Fitting a minibinder to a mixed surface on chorismate pyruvate-lyase

An exposed strand needs backbone hydrogen-bond partners, a hydrophobic patch needs covering, and the charged side chains around it need either water or a suitable partner. This site on the probable chorismate pyruvate-lyase of Coxiella burnetii posed all three problems at once to an 83-residue minibinder. The structures and binding outcomes described here all came from computational prediction, and none was measured.

The target sequence was: MKKQLFWAPQNEIPSTLWTANERSWLTHPGSLTQRLRKTTDGQIQHHLLREVFDAPVDEETQLLGISQPELALIREIEWRYFESLWVAGRVVIPKKTLEREGSPLNHIGERSLGDILFANAKFTRGDLEFRQITADHPYYFYVKEIANGSCIWARRSLFYFERDPLLVSEIFSPALFLESSVSND

The starting binder was: MTLDELIAEMERKGRDFANSDPDEILRLLRELLREAAKEFPEIAAEKEREFRRFPNAIMAQFIANMIKVYVEEERARRGGGRR

Co-folded model of the target and the binder:
């Protein structure tokens, strides 16, 4: 069975690699946060797991145009429906994006970043890219307990505060696709 | 605290930033800038100006790391290596 093991835009993903439900969630054009809340009638829970200053992984530094020894602010979050992990999130914010005058990113706290990004017209969104992740990808760490050897879909996009980038990556648990199709009445 | 100890403490705070007290981070950065000024006045002055523009705990973390990198590079240059 073919797998999508590199980042690609939607139009380069063979239609046989994902179900209609997977495609609908992964390619959702609006706020994932709002869709999660609507789908679960507000029961979905957001948790900030970690917020740290650290070096991003290599593919992230290339995409963001930053280099060693430059650190970034890294946020790691999860969305859970009761006990089920639905989405793991990783946000990488370079210094230049945080030192923009008027940036709301300096005060995120426990809030969903999606609420900030989609509420402020100064943010623009780059194109979505998609891949499946396996144990050899650093993002597999976030879902290793639920993957059971399965490939796991992820998406990423840059956002820009005016012209300064940040990277948002989301790793989609299979539980989301299974449970959202049952609960979506 | 020495400059090296202040840099290390700021690193510890940055590795657990969600649970770190922002007022303590700001206090540590001001002390770090004072200690840096004794030995590395050029970078201390530059970073003090930068901090005045954005005086928050996030910027304090970036500034501490840039001072760390500068200090490591200057010590290597002045010692002809790591001595």
């Amino acid at each position: 069975m073919k797998k999508q093991l590199f980042w690609a835009p939607q139009n380069e993903i063979p239609s046989t690699l994902w179900t209609a439900n997977e495609r609908s969630w992964l390619t959702h054009p609006g706020s994932l946060t709002q869709r999660l809340r609507k789908t679960t009638d507000g029961q979905i829970q957001h948790h900030l797991l970690r917020e740290v200053f650290d070096a991003p992984v290599d593919e992230e530094t290339q995409l963001l145009g930053i280099s060693q020894p430059e650190l970034a602010l890294i946020r790691e979050i999860e969305w859970r429906y009761f006990e089920s992990l639905w989405v793991a999130g990783r946000v990488v914010i370079p210094k230049k994006t945080l030192e923009r005058e008027g940036s709301p990113l300096n005060h995120i706290g426990e809030r969903s970043l999606g609420d900030i990004l989609f509420a402020n017209a100064k943010f623009t969104r780059g194109d979505l890219e998609f891949r499946q992740i396996t144990a050899d990808h650093p993002y597999y760490f976030y879902v290793k307990e639920i993957a059971n050897g399965s490939c796991i879909w992820a998406r990423r996009s840059l956002f820009y505060f005016e012209r300064d980038p940040l990277l948002v990556s989301e790793i989609f648990s299979p539980a989301l696709f299974l449970e959202s199709s049952v609960s979506n009445d | 605290m020495t400059l090296d100890e202040l840099i290390a403490e700021m690193e510890r705070k940055g590795r657990d930033f969600a649970n770190s007290d922002p007022d303590e981070i700001l206090r540590l950065l001001r002390e770090l800038l004072r200690e840096a000024a004794k030995e590395f006045p050029e970078i201390a002055a530059e970073k003090e100006r930068e901090f005045r523009r954005f005086p928050n705990a996030i910027m304090a973390q970036f500034i501490a790391n840039m001072i760390k990198v500068y200090v490591e590079e200057e010590r290597a240059r002045r010692g002809g290596g790591r001595r």

In the starting model, binder G14, F17 and A18 made backbone hydrogen bonds with the target strand carrying E51 and F53, while binder R15 formed a salt bridge with target D54. The binder's fourth helix laid I58, M59, Q61 and F62 across a patch that included target F53, K95 and L98. Further along, binder N65, M66 and V69 met target L71, K95 and P69, respectively. Binder E50 paired with target K95 but also sat near the like charge of target E99.

A script chose the swaps, and each mutant was built from and compared with the incumbent, the best design up to that point.

The first mutant carried N65H, in the fourth helix. In terms of predicted binding, it was neither a gain nor a loss. The asparagine had rested against target L71, and the histidine kept that contact while adding a hydrogen bond to the backbone of target P69. An exposed hydrogen bond largely replaces one with water, which may be why it brought no clear benefit here. The starting design remained the incumbent.

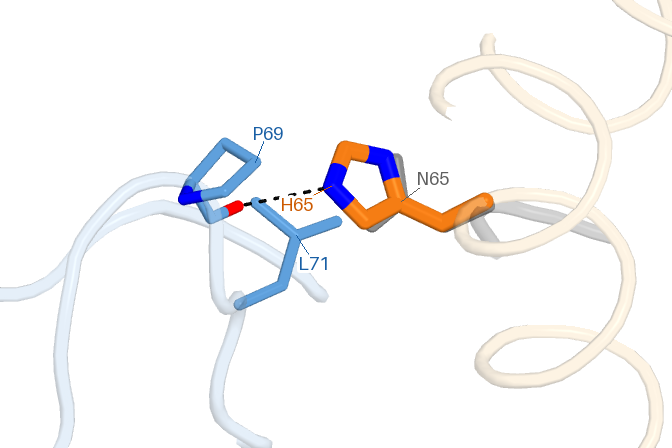
Binder swap N65H beside target P69 and L71, with the old side chain in gray, the new one in orange and target residues in blue. Dashes in these pictures mark polar contacts in a single prediction; the discussion ignores those that don't recur across predictions.

The next mutant combined N56T, in the loop before the fourth helix, with M59H in the helix itself. I'd call the pair a heavy loser for predicted binding. Binder N56 had only grazed target N106, whereas M59 had lain against target K95 and E99. The mutant could not be placed reliably, so there were no new contacts to read. I suspected the loss of a flexible, nonpolar methionine, but the two swaps could not be separated, and both were dropped.

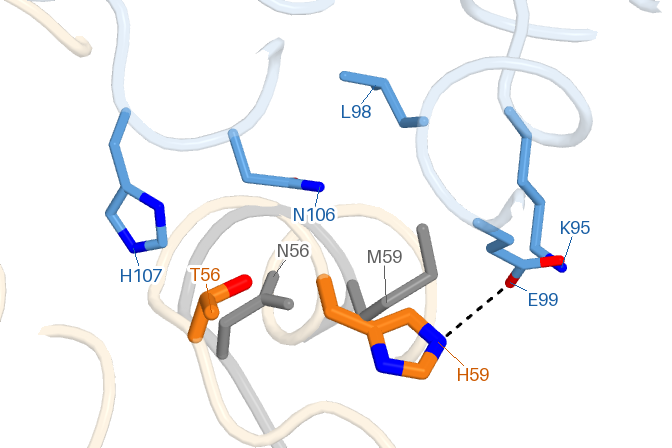
Binder swaps M59H and N56T, with target K95, L98, E99, N106 and H107.

F17Y, in the loop after the first helix, came together with N65Q. It seemed that these swaps, placed in the incumbent, were unfavorable to predicted binding. The tyrosine preserved the backbone bond to target E51 and the packing against E51 and F53, and the glutamine still touched target L71. Elsewhere, however, binder R15 lost its salt bridge to target D54, and binder M59 and V69 lost contact with target K95 and P69. That suggested a small change in seating, for which either swap could have been responsible.

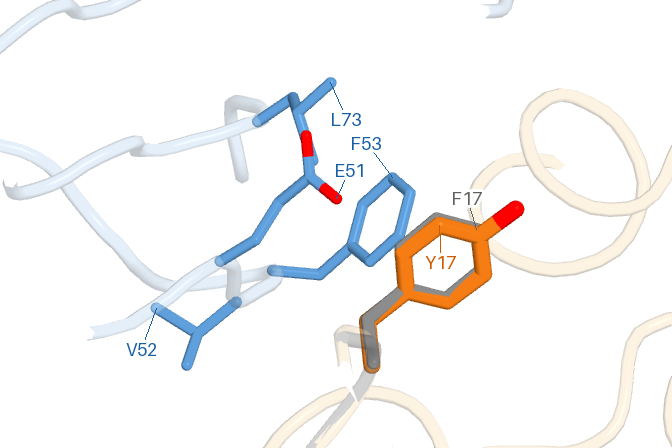
Binder swap F17Y among target E51, V52, F53 and L73.

Following M59Y, made alone, the binder was predicted to bind far more weakly. Where methionine had fitted against target K95 and E99, tyrosine left no trustworthy bound arrangement. Methionine can bend along the aliphatic stems of charged residues, and a rigid ring may have been unable to follow them. That reading would also fit the earlier mutant with histidine here.

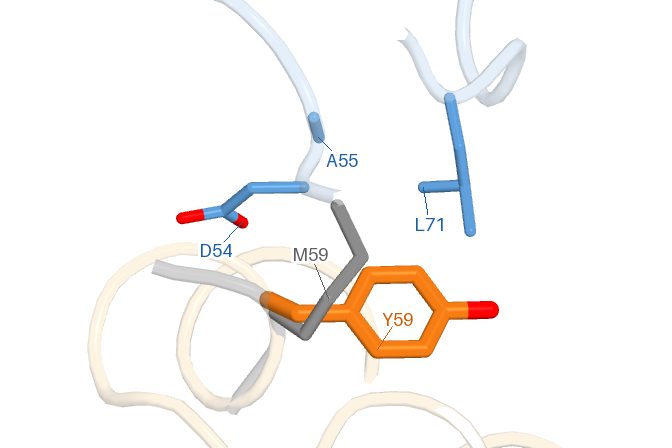
Binder swap M59Y, with the old binder laid onto the new pose and target D54, A55 and L71 drawn.

A18R, in the loop beside the target strand, was neither an advance nor a setback in terms of computed binding. The arginine kept alanine's backbone bond to target E51, packed against target L48, hydrogen-bonded to its backbone and formed a salt bridge with target E110. Binder F54 also picked up target R100 and E101, but the bridge from binder R15 to target D54 disappeared. That loss, along with the cost of ordering a long side chain, may have cancelled the gains. The swap was not kept.

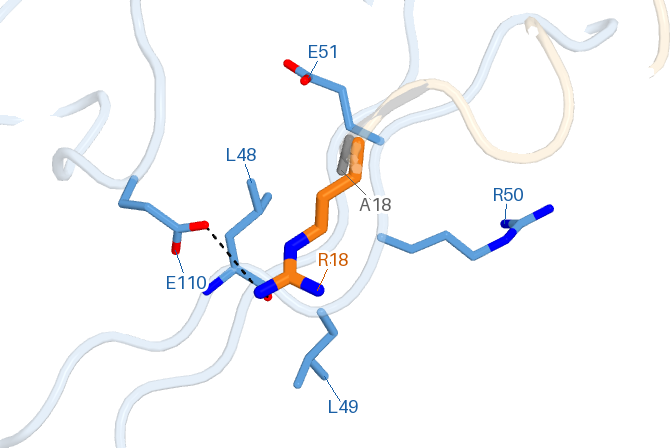
Binder swap A18R near target L48, L49, R50, E51 and E110.

Then came G14V, in the first helix, which I'd call a loser by a wide margin for modelled binding. The glycine had made a backbone hydrogen bond with target F53, and with valine no dependable pose emerged. Such a bond brings two main chains very close, so my inference was that a branched side chain had no room there.

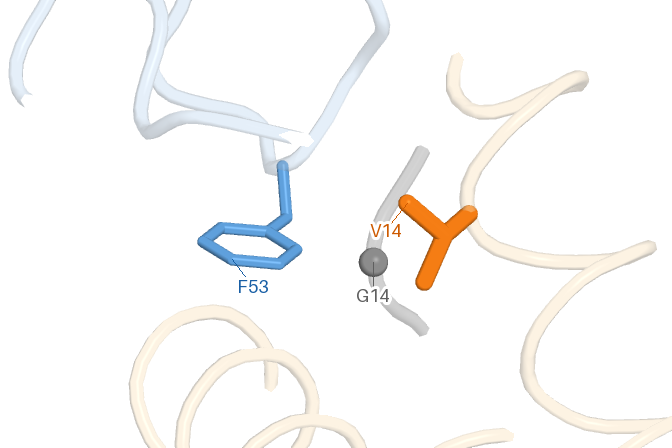
Binder swap G14V next to target F53.

R15K, in the first helix, was paired with F54L, in the loop before the fourth. Placed in the incumbent, they appeared favorable to predicted binding. The lysine made the same salt bridge to target D54 as the arginine had, and the leucine lay against target E99 as the phenylalanine had. These unchanged contacts did not explain the gain or show which swap supplied it. Both were carried forward in the new incumbent.

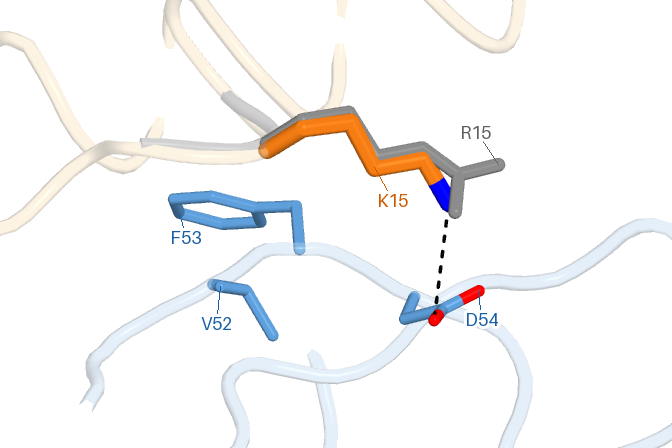
Binder swap R15K with target V52, F53 and D54.

Following I58W, in the fourth helix, the binder was expected to hold the target much more weakly. The tryptophan retained isoleucine's contacts with target F53, L98 and N106 and reached E99 as well. Around it, binder R53 gained a salt bridge to target E99 but approached the like charge of target K95, while binder F17 and L54 lost their packing on target E51 and E99. The large ring probably made its extra contact at the expense of its neighbors' fit.

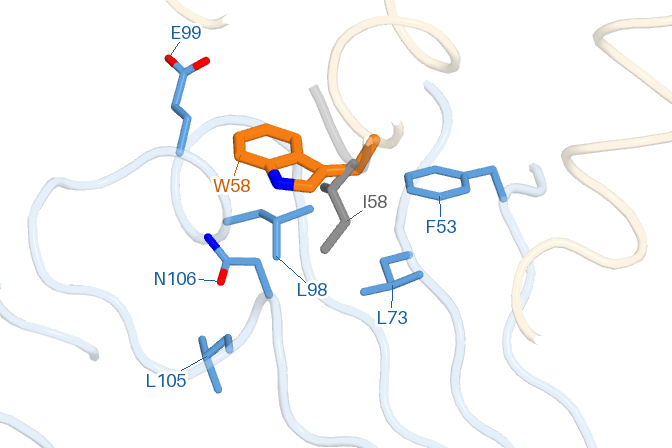
Binder swap I58W among target F53, L73, L98, E99, L105 and N106.

In terms of predicted binding, Q61A, a turn further along that helix, was a step backward. The alanine still touched target F53, and binder N56 gained a hydrogen bond to target N106, but binder V69 came away from target P69. Glutamine can cover more of an aromatic ring than a methyl group can, so the surviving contact was probably a poorer one.

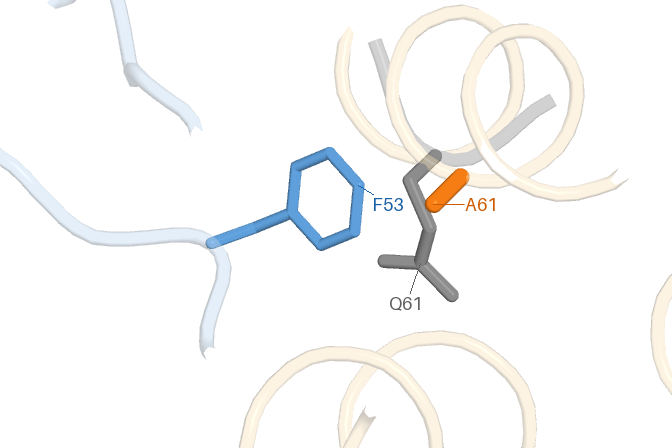
Binder swap Q61A beside target F53.

F62Y added a hydroxyl in the middle of the helix's contact face, and I'd call it a severe loser for computed binding. The phenylalanine had nestled among target F53, A72, K95 and L98. The tyrosine kept target F53 and K95 but exchanged A72 and L98 for L71, and the binder shifted. Although new packing appeared elsewhere, binder G14 and F17 lost their backbone bonds to the strand, and binder K15 lost its salt bridge. The likely cause was a hydroxyl with neither room nor a partner in a largely nonpolar recess.

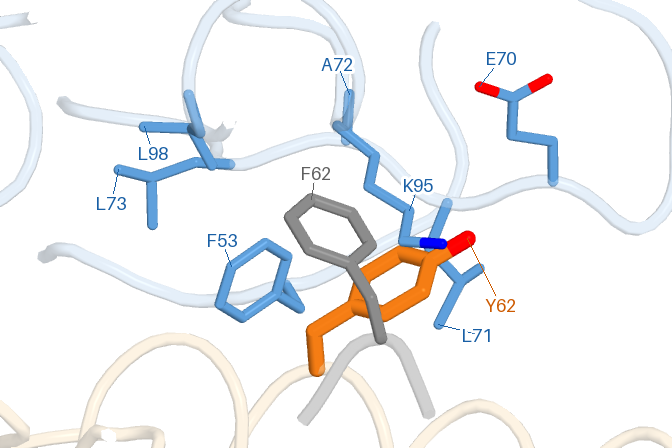
Binder swap F62Y with target F53, E70, L71, A72, L73, K95 and L98.

At the same position, F62I seemed strongly unfavorable to predicted binding when placed in the incumbent. No convincing complex replaced the one built around the phenylalanine. Isoleucine is hydrophobic too, but shorter and branched near the backbone. Taken with the tyrosine result, this suggested that the recess needed the reach and flat shape of a ring without a polar tip.

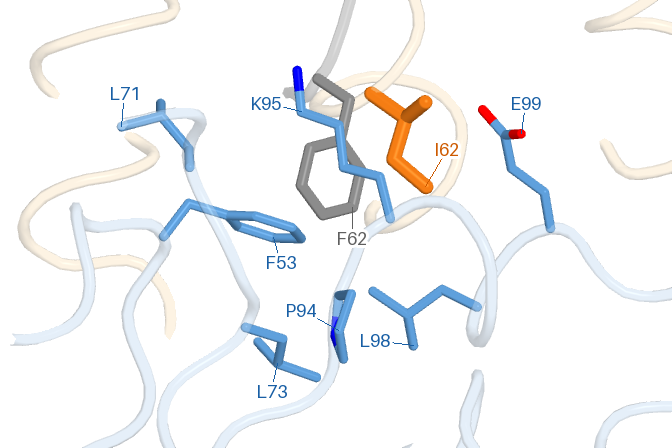
Binder swap F62I with target F53, L71, L73, P94, K95, L98 and E99.

Following N65H, now tried on top of R15K and F54L, the binder was predicted to bind slightly more strongly. In this incumbent the asparagine already hydrogen-bonded to the backbone of target P69 and touched target L71, and the histidine did the same. Its ring may have covered the leucine a little better, but the contacts did not explain why a previously neutral swap now helped. H65 joined the incumbent.

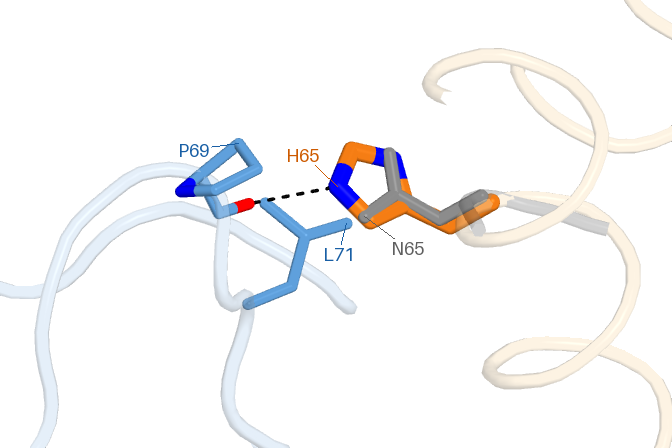
Binder swap N65H next to target P69 and L71.

L54R put a charge in the loop before the fourth helix, and in terms of modelled binding it was a step back from the incumbent. The leucine had packed against target E99, whereas the arginine hydrogen-bonded to that residue's backbone and leaned on target E101. It formed no salt bridge with either glutamate, so it may have paid to shed water from its charge and received too little in return.

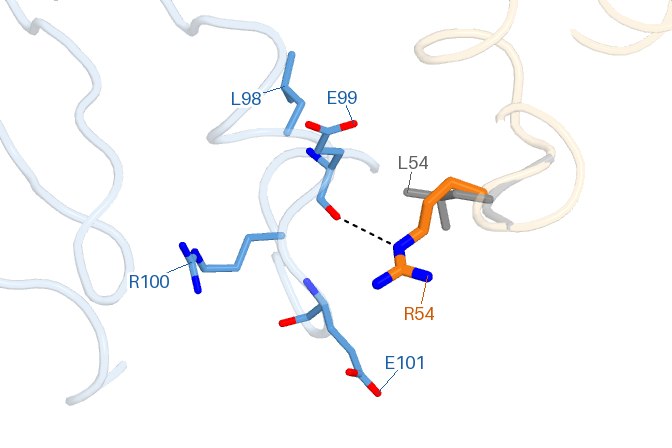
Binder swap L54R near target L98, E99, R100 and E101.

The next mutant joined K13L, in the first helix, to the reversal H65N. I'd call the combination neutral for predicted binding. Neither residue at binder position 13 touched the target consistently. The asparagine kept target L71 but lacked the bond to P69, and binder M59 traded target K95 for L98. This fitted the idea that histidine's advantage was marginal, although K13L could have masked a small loss. The incumbent kept K13 and H65.

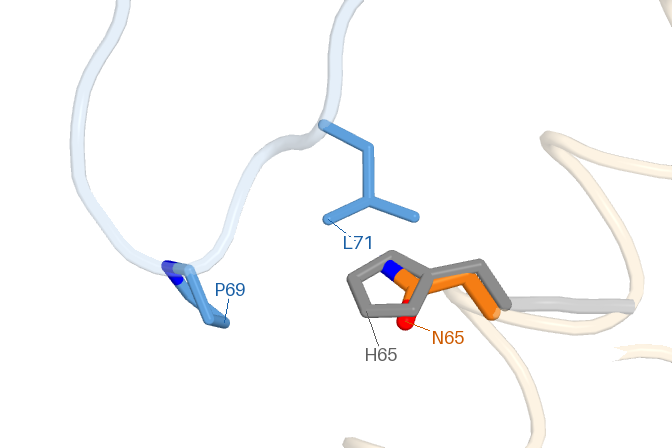
Binder swap H65N with target P69 and L71.

It seemed that H65V, placed in the incumbent, was highly unfavorable to computed binding. Histidine had engaged target P69 and L71, but the valine mutant had no reliable placement. Losing a hydrogen bond could hardly be the whole reason, since asparagine had been tolerated without it. More likely, valine's branching suited the helix or the local packing poorly, or this spot preferred a polar side chain.

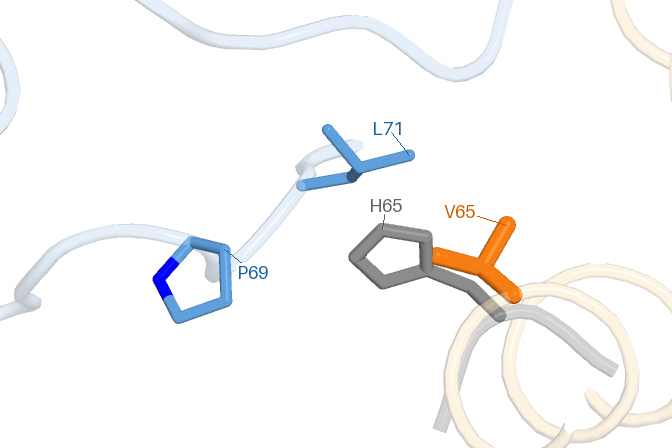
Binder swap H65V beside target P69 and L71.

Following M66E, at the next position in the helix, the binder was predicted to bind the target more strongly. The methionine had simply rested against target K95, and the glutamate preserved that packing while adding a salt bridge. Lysine offers both a nonpolar stem and a charged tip, and engaging both plausibly outweighed a new close approach between binder K47 and target K95. The swap was kept.

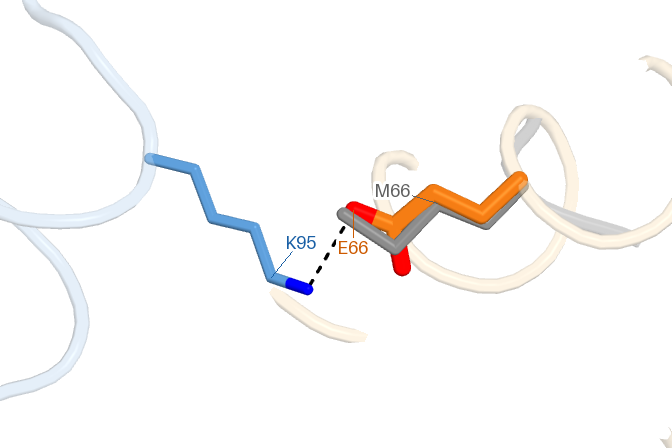
Binder swap M66E next to target K95.

That mutant was the best design overall. It carried R15K, F54L, N65H and M66E, had a confidently modelled interface and was predicted to bind far better than the start.

Its sequence was: MTLDELIAEMERKGKDFANSDPDEILRLLRELLREAAKEFPEIAAEKEREFRRLPNAIMAQFIAHEIKVYVEEERARRGGGRR

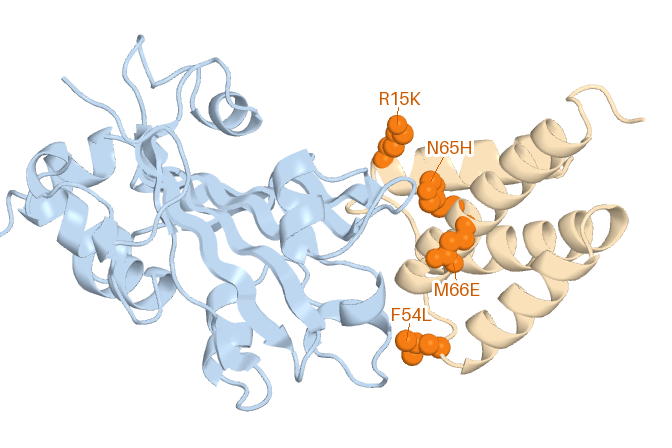
The whole final complex, with the target in pale blue, the binder in pale orange and the side chains that differ from the start as orange spheres.

What the predictions favored was, first, a close backbone fit to the target strand at E51 and F53, made through binder positions 14, 17 and 18, with glycine at 14. Over target F53, L98 and the stem of K95, they favored the binder's original shapes: a compact isoleucine at 58, a flexible methionine at 59, glutamine's reach at 61 and an unsubstituted phenyl ring at 62. Around that core, they favored glutamate at binder position 66, joining binder E50 in pairing with target K95, and histidine, or nearly as well asparagine, at 65. Binder K15 and L54 earned their place only as a pair, and the K15 salt bridge was not among the final model's contacts.

The swaps to avoid, by the same predictions, were valine at binder position 14 or 65, bulky rings at 58 or 59, alanine at 61, tyrosine or isoleucine at 62 and arginine at 54. Extra contacts alone were a poor guide. Predicted binding improved when the core was left intact and the residues around it were adjusted, most intelligibly where a complementary charge was added without giving up existing packing.